The target was a pentapeptide repeat-containing protein from an unclassified Streptomyces.

Target sequence: MPGADLYRAHLEAAVLDEADLTGASLVKAELDGASLRGARLDGADFGSVEMYDVDAREASLDAVDLRGADLSDASVAQTFMQVVLDDRTVVDGLTGTVFGPAVVVDAEGRRELSGADLESWLNSKGAKVRVLSS

Starting nanobody sequence (numbered sequentially, as is the target): QVQLVESGGGSAQPGGSLRLSCAVSGSDFSILVMGWFRQAPGKQRELVARIQSSDGTINYADSVKGRFTISRDNGWNTVYLQSNSLKPEDSAVYYCNVIVISVDTDKITKYWGQGTQVTVSS

Folding the sequences together gives this model.
């Protein structure tokens, strides 16, 4: 459901494949082990979400705020990850392929990262991703 | 706060060309991505082309590579889609899309145009 209020929802291991969650509030939701294959998450609020071992392959994450999100061991494939990140975002074990750009907001300010710069930032924090280019 | 105005759609013969334009206006934002999507009846909306402001990286759908060219003006006020060698399967509503970040906040927002019809005769 677009615009759904899923604040602190318990969605562990839920099957949400192809779901339309555009603009949903998932703040502090628990999605560990959920499947989001092909889900539309554009504009959703993922503040402090727990997404350990989530399958987000072919999901759309355009214009998503991922500050404070825990994406440990999550999977992506050809995912548009045009998102906001910060030092609290956990990407250890995140695998797969994404398209940028992303905006990183931290104590050193706001930086737009793309291509190799975004790939390096993510992988320096424990991800195993490739940022796709033209 | 962001307004998108699309133009350039219409009818074409197979092998013909159309140039789509999308004017972006508003204040207090920076462009991250500009792009074009399309949707044919009964089909899901699909990416056609996108361009990143940061380094100019461009991505095309496989179905349009070599035939379509995305571009923009120097000020990032208009994005274009030059659509050459048109085929009947290119018939769809074409949507302009932008992703912006607010200058004064860290809000990232996605905007869509209302769409412009492209029809390629059989």
């Amino acid at each position: 459901m677009p615009g759904a209020d899923l604040y602190r929802a318990h969605l562990e291991a839920a099957v949400l494949d192809e779901a339309d969650l555009t603009g949903a509030s998932l703040v502090k939701a628990e999605l560990d082990g959920a499947s989001l294959r092909g889900a539309r998450l554009d504009g959703a609020d993922f503040g402090s979400v727990e997404m350990y071992d989530v399958d987000a392959r072919e999901a759309s994450l355009d214009a998503v705020d991922l500050r404070g999100a825990d994406l440990s061991d999550a999977s992506v494939a050809q995912t548009f990850m045009q998102v906001v990140l910060d030092d609290r975002t956990v990407v250890d074990g995140l695998t797969g392929t994404v398209f940028g750009p992303a905006v990183v907001v931290d104590a050193e300010g706001r930086r737009e990262l793309s291509g190799a710069d975004l790939e390096s930032w993510l992988n320096s924090k424990g991800a195993k991703v490739r940022v796709l280019s033209s | 706060q962001v307004q998108l105005v699309e133009s350039g759609g219409g009818s074409a013969q197979p092998g013909g060309s159309l140039r789509l334009s999308c004017a972006v206006s508003g204040s207090d934002f920076s462009i991250l991505v500009m792009g074009w999507f399309r949707q044919a009846p009964g089909k899901q909306r699909e990416l056609v082309a996108r361009i990143q402001s940061s380094d100019g990286t461009i991505n095309y759908a496989d179905s349009v590579k070599g035939r379509f060219t995305i571009s923009r003006d120097n000020g990032w006020n208009t994005v274009y889609l030059q659509s050459n060698s048109l085929k009947p399967e290119d018939s769809a509503v074409y949507y302009c899309n932008v992703i912006v970040i607010s200058v004064d906040t860290d809000k990232i927002t996605k905007y869509w145009g209302q769409g412009t019809q492209v029809t390629v005769s059989s």

All structures and effects on binding reported here were computed by a prediction model, and none was measured.

The first trial combined D55L and I58Q in the binder's CDR2. Asp55 hydrogen-bonded to target Ser114, while Ile58 had no consistent contact. With both mutations made, binding was predicted to be far poorer than in the starting design, which remained the incumbent. The variant could not be placed reliably on the target. Leucine cannot form the side-chain bond to Ser114, a possible cause, although neither mutation was isolated.

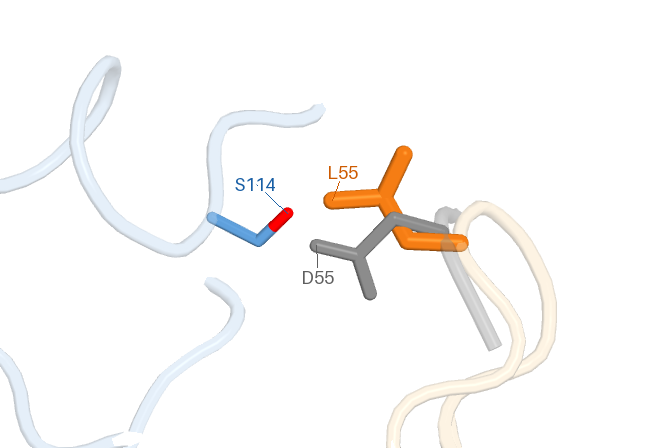
D55L overlaid on the earlier pose near target Ser114, with the old side chain gray, the new one orange and target residues blue. These views use one predicted model apiece and draw its polar contacts as dashes; the text counts only contacts that most of the models share.

D106Q replaced a CDR3 aspartate that lay against target Val105 and formed a salt bridge with target Arg110. This variant's predicted binding was far weaker than the incumbent's. No dependable pose emerged; a longer, neutral side chain may have fitted this site poorly.

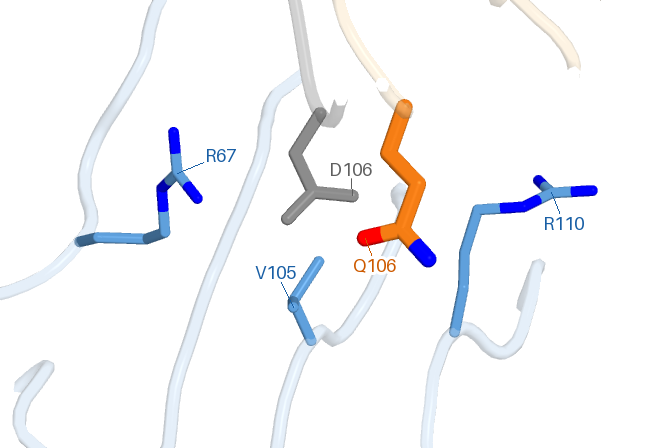
D106Q with target Arg67, Val105 and Arg110.

Q52V changed a CDR2 glutamine resting on target Pro101. Predicted affinity improved, and the variant became the incumbent. Valine kept the same contact, and its compact, nonpolar side chain probably suited the proline ring better than a flexible amide did.

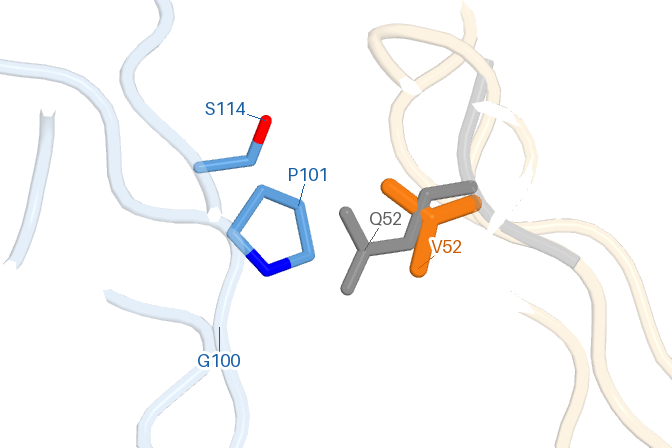
Q52V with target Gly100, Pro101 and Ser114.

The next trial paired S53Q in CDR2 with V103E in CDR3, where the old residues only grazed target Glu112 and Arg110, respectively. Modeling suggested that the binder gained affinity, and both mutations were carried forward. Glu103 formed a salt bridge with target Arg110, whereas Gln53 made no lasting contact. Binder Leu47 gained packing on target Phe80, and binder Ser54 lost its bond to target Ser114. The new charge pair was a plausible but unisolated cause.

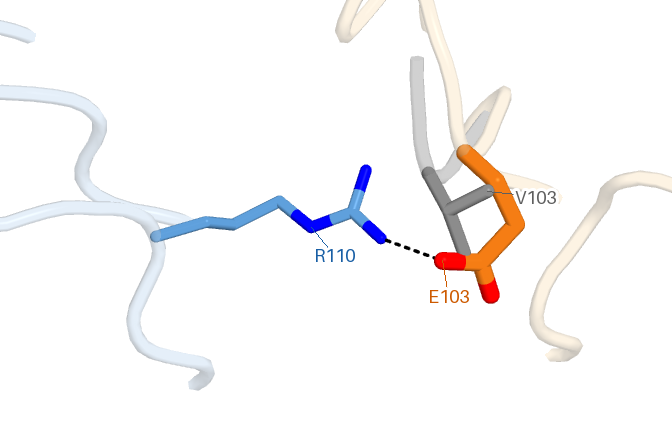
V103E with target Arg110.

D106N and K110M removed two CDR3 charges: Asp106, paired with target Arg110, and Lys110, paired with target Asp42 and Asp62. The modeled binder held the target about as firmly, and the incumbent stayed. Asn106 still touched target Val105 and hydrogen-bonded to Arg110, while Met110 packed against both aspartates and Ala63. Binder Ser30 also bonded to target Arg110, and binder Leu32 reached target Pro101. These contacts may have offset the lost salt bridges. Since asparagine was accommodated, glutamine's earlier cost may have reflected length more than charge.

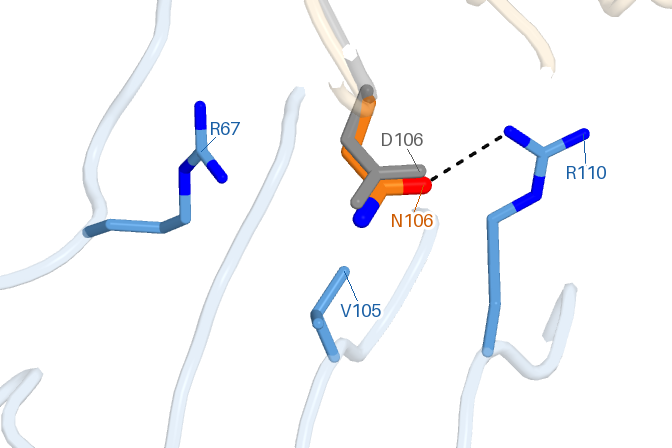
D106N with target Arg67, Val105 and Arg110.

L32T shortened a CDR1 residue lying on target Val103 and Glu112, and T57S trimmed a CDR2 residue lying on target Ser133 and Ser134. The computed result was that binding deteriorated. Thr32 kept only Glu112 and Ser57 had no regular partner, although binder Ser54 regained its bond to target Ser114. Reduced packing at either position could have been responsible.

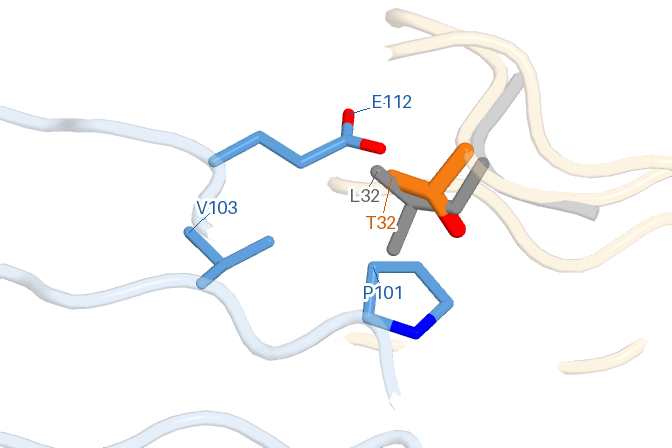
L32T with target Pro101, Val103 and Glu112.

N59D put a charge on a CDR2 residue that packed against target Phe99. Binding was expected to be poorer with this mutation. Asp59 left the ring to pack and hydrogen-bond with target Ser134, which the backbone of binder Ile58 also engaged. A carboxylate is a poor partner for an aromatic face, and the added polar bonds apparently did not compensate.

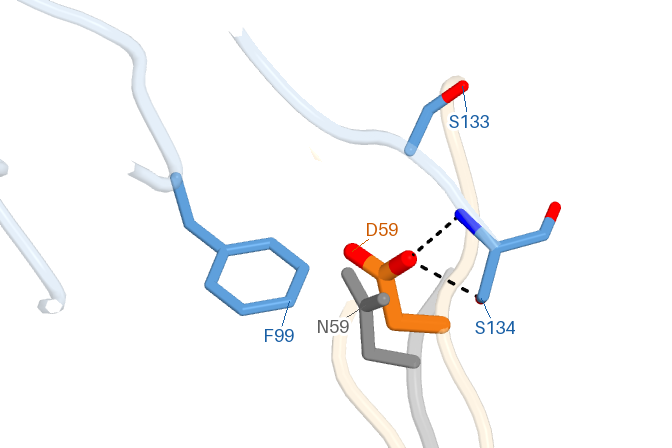
N59D with target Phe99, Ser133 and Ser134.

S30Q lengthened a CDR1 serine in marginal contact with target Arg110. The variant's predicted binding was on par with that of the incumbent, which was retained. Gln30 hydrogen-bonded to target Arg110 and Glu112, but such bonds may have done little more than replace those to water.

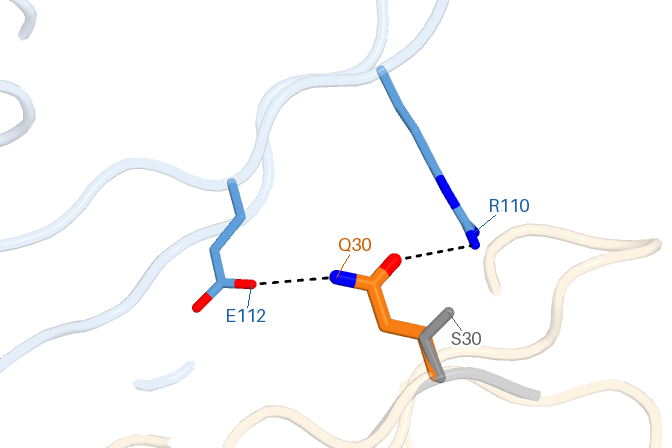
S30Q with target Arg110 and Glu112.

I108E altered a CDR3 isoleucine seated on target Ala63, Val83 and Val84. Predicted affinity declined sharply. The model found no convincing arrangement, probably because a charge would be costly to bury on this nonpolar patch.

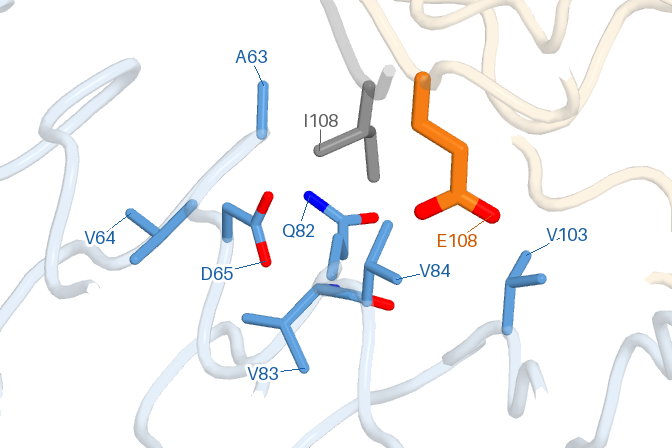
I108E overlaid on the earlier pose near target Ala63, Asp65, Val83 and Val84.

R50H was tested with D55L, both in CDR2. Arg50 packed on target Phe80 and hydrogen-bonded to Gln82 and the Gly100 backbone, while Asp55 bonded to target Ser114. Modeling suggested a large loss of affinity. The binding mode was unresolved. Histidine lacks arginine's reach, but D55L had already appeared in a similarly poor variant, so the cost could not be apportioned.

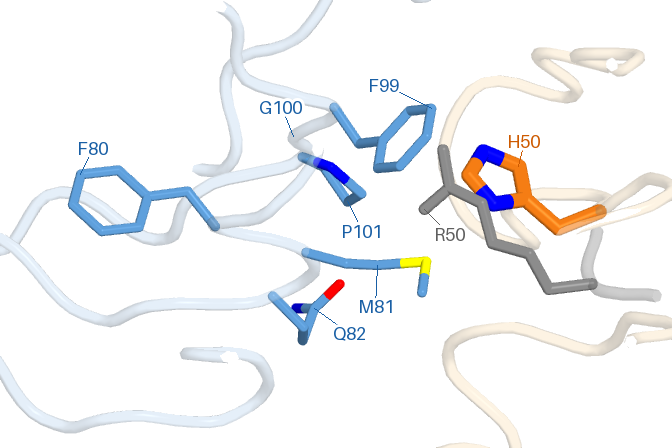
R50H with target Phe80, Gln82 and Gly100.

I58F and N59Q enlarged neighboring CDR2 residues, the first brushing target Ser134 and the second lying on target Phe99. The binder was predicted to hold the target about as firmly, and neither mutation was kept. Phe58 packed on Ser134, and binder Gln44 gained a hydrogen bond to target Arg40. Unlike aspartate, Gln59 stayed on Phe99, suggesting that either neutral amide could serve there.

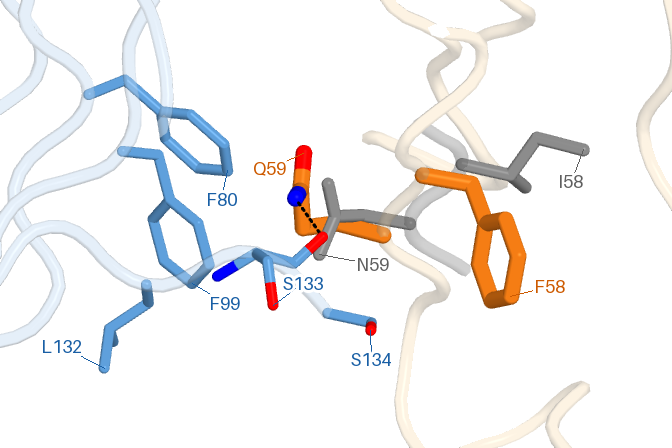
N59Q and I58F with target Phe99, Ser133 and Ser134.

S54R and I101E introduced charges in CDR2 and CDR3. Ser54 hydrogen-bonded to target Glu112, and Ile101 packed against target Val103 and Arg110. In the computed comparison, binding deteriorated greatly. No reliable complex was obtained. Although each new charge had a potential partner nearby, arginine may have been too bulky, or glutamate too polar for the valine surface.

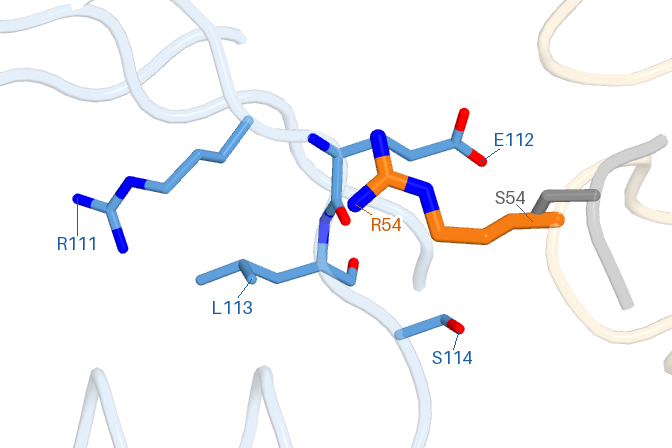
S54R overlaid on the earlier pose near target Arg111, Glu112, Leu113 and Ser114.

D106N was next combined with K110Y, again replacing the CDR3 partners of target Arg110 and of target Asp42 and Asp62. Binding was predicted to be far poorer. The variant had no well-defined pose. It differed from the D106N/K110M variant only at binder position 110, implying that the acidic site accepted a flexible chain more readily than a rigid aromatic ring.

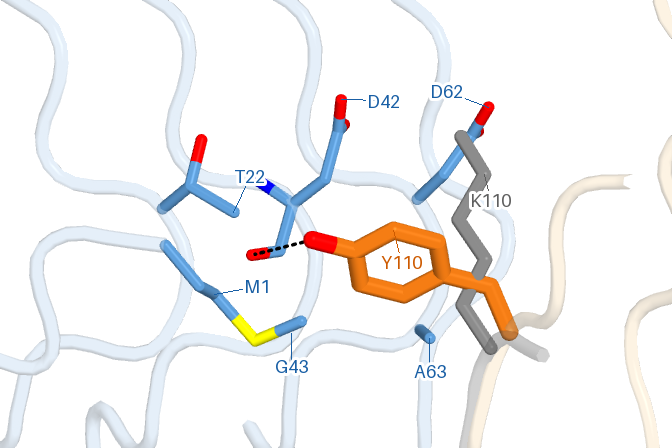
K110Y with target Asp42, Asp62 and Ala63.

R50Q was paired with S102W. Arg50 contacted target Phe80, Gln82 and Gly100, while CDR3 Ser102 bonded through its backbone to target Arg110. The variant's modeled binding was weaker than the incumbent's. Trp102 preserved the backbone bond, whereas Gln50 kept Phe80 but lost its hydrogen bonds, the likelier though unisolated cause. Binder Asn59 and Tyr60 gained contacts with target Ser134, and binder Thr57 left target Ser133.

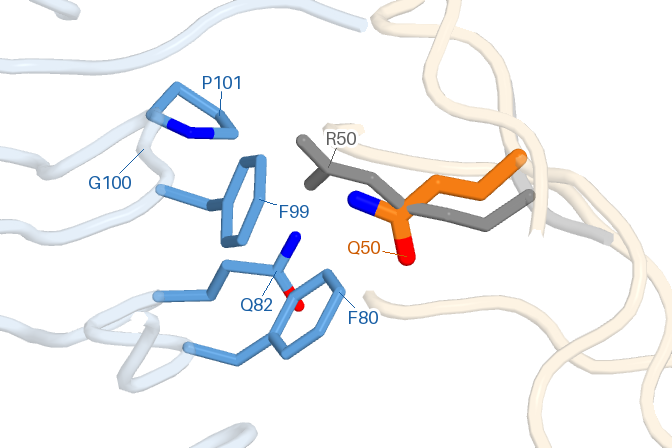
R50Q with target Phe80, Gln82 and Gly100.

T109S removed a methyl group from a CDR3 residue that just reached target Ala63. Predicted affinity held steady, and the incumbent was unchanged. Serine made the same faint contact, so the methyl probably contributed little.

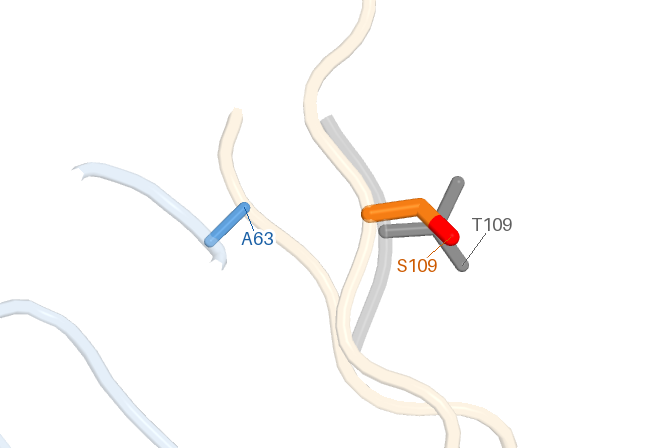
T109S with target Ala63.

I101L moved the branch point of the CDR3 side chain lying on target Val103 and Arg110. Modeling suggested that the binder lost affinity. Leucine kept both partners, and the backbone of binder Glu103 gained a bond to target Arg110. The contacts therefore did not explain the loss, though isoleucine's shape may have mattered.

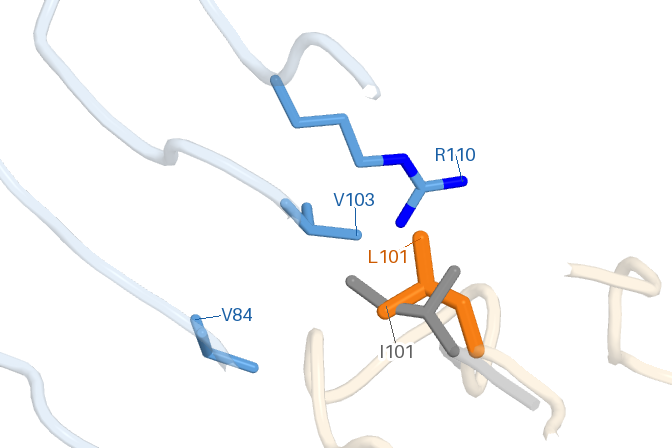
I101L with target Val84, Val103 and Arg110.

T57H and N59T changed the CDR2 residues lying on target Ser133 and Ser134 and on target Phe99, respectively. The modeled binder held the target much less firmly. Its placement was uncertain; histidine may have crowded the serines, or threonine may have fallen short of the ring.

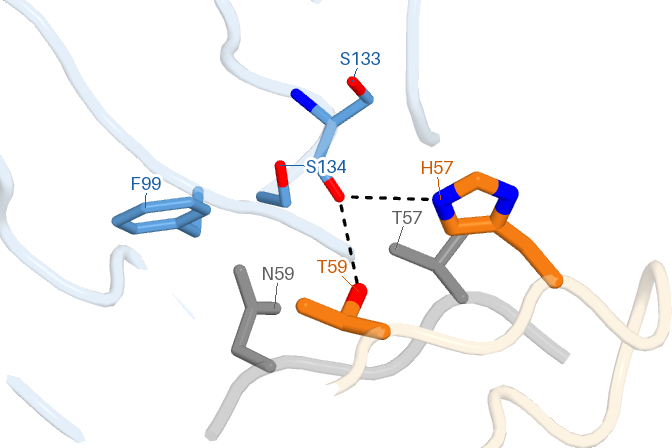
N59T and T57H with target Phe99, Ser133 and Ser134.

S30F was combined with I108P. Ser30 in CDR1 skimmed target Arg110, and Ile108 in CDR3 covered target Ala63, Val83 and Val84. The prediction was that binding improved, and this variant became the incumbent. Phe30 packed on Arg110, while Pro108 kept Ala63 and Val84 and exchanged Val83 for Val64 and Asp65. Binder Leu32, Val33 and Asn59 gained packing on target Pro101, Gln82 and Phe80, respectively, while binder Ile101 and Ser102 lost their contacts with Arg110. An aromatic ring can pair favorably with arginine, and proline may have stiffened the loop while remaining nonpolar, but the contributions were not separated.

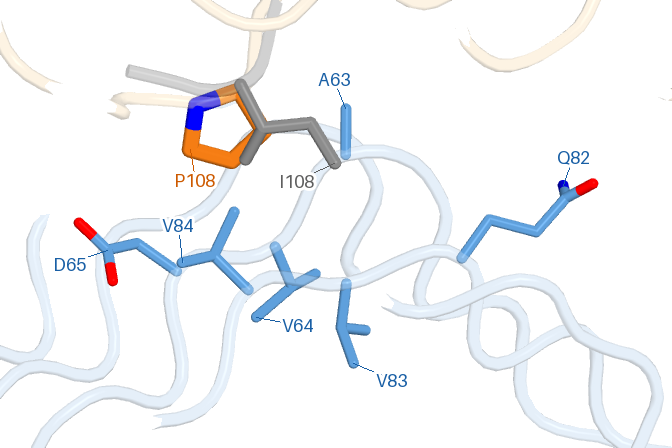
I108P with target Ala63, Val64, Asp65, Val83 and Val84.

The best design carried S30F, Q52V, S53Q, V103E and I108P. It was predicted to bind far better than the starting design, with moderate confidence in the modeled interface.

Final sequence: QVQLVESGGGSAQPGGSLRLSCAVSGSDFFILVMGWFRQAPGKQRELVARIVQSDGTINYADSVKGRFTISRDNGWNTVYLQSNSLKPEDSAVYYCNVIVISEDTDKPTKYWGQGTQVTVSS

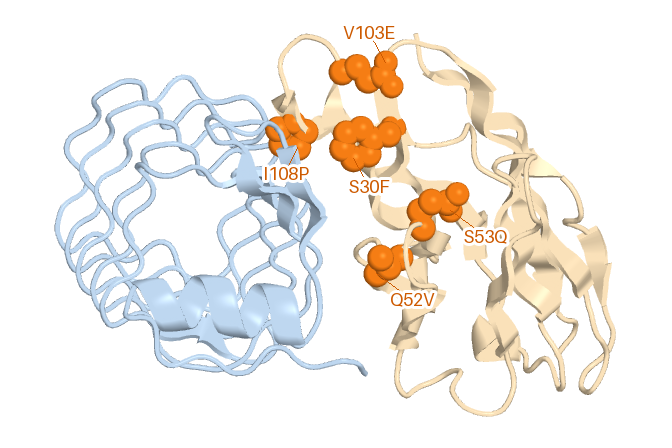
The final complex, with the target pale blue, the binder pale orange and side chains differing from the start shown as orange spheres.

Overall, the predictions favored nonpolar binder side chains on the target's hydrophobic patches: valine at 52 on Pro101, isoleucine at 101 and leucine at 32 on Val103, and proline or isoleucine at 108 on Ala63 and Val84. Around target Phe80, Gln82, Phe99 and Gly100, they favored the long hydrogen-bond donor Arg50 and a neutral amide at 59. Small polar residues at 54 and 55 suited target Glu112 and Ser114.

Target Arg110 was met by binder Phe30 and Asp106, and the favored Glu103 had paired with it when introduced. Binder Lys107 and Lys110 complemented target Asp45 and Asp65, and Asp42 and Asp62, respectively, although Asn106 with Met110 was tolerated. The predictions disfavored acids at 59 and 108, glutamine at 106, leucine at 101 and tyrosine at 110. Less certainly, because these came in paired mutations, they argued against shortening Arg50 or Leu32, replacing Asp55 or Thr57, or placing charges at 54 and 101. Additional hydrogen bonds alone did not reliably improve predicted binding.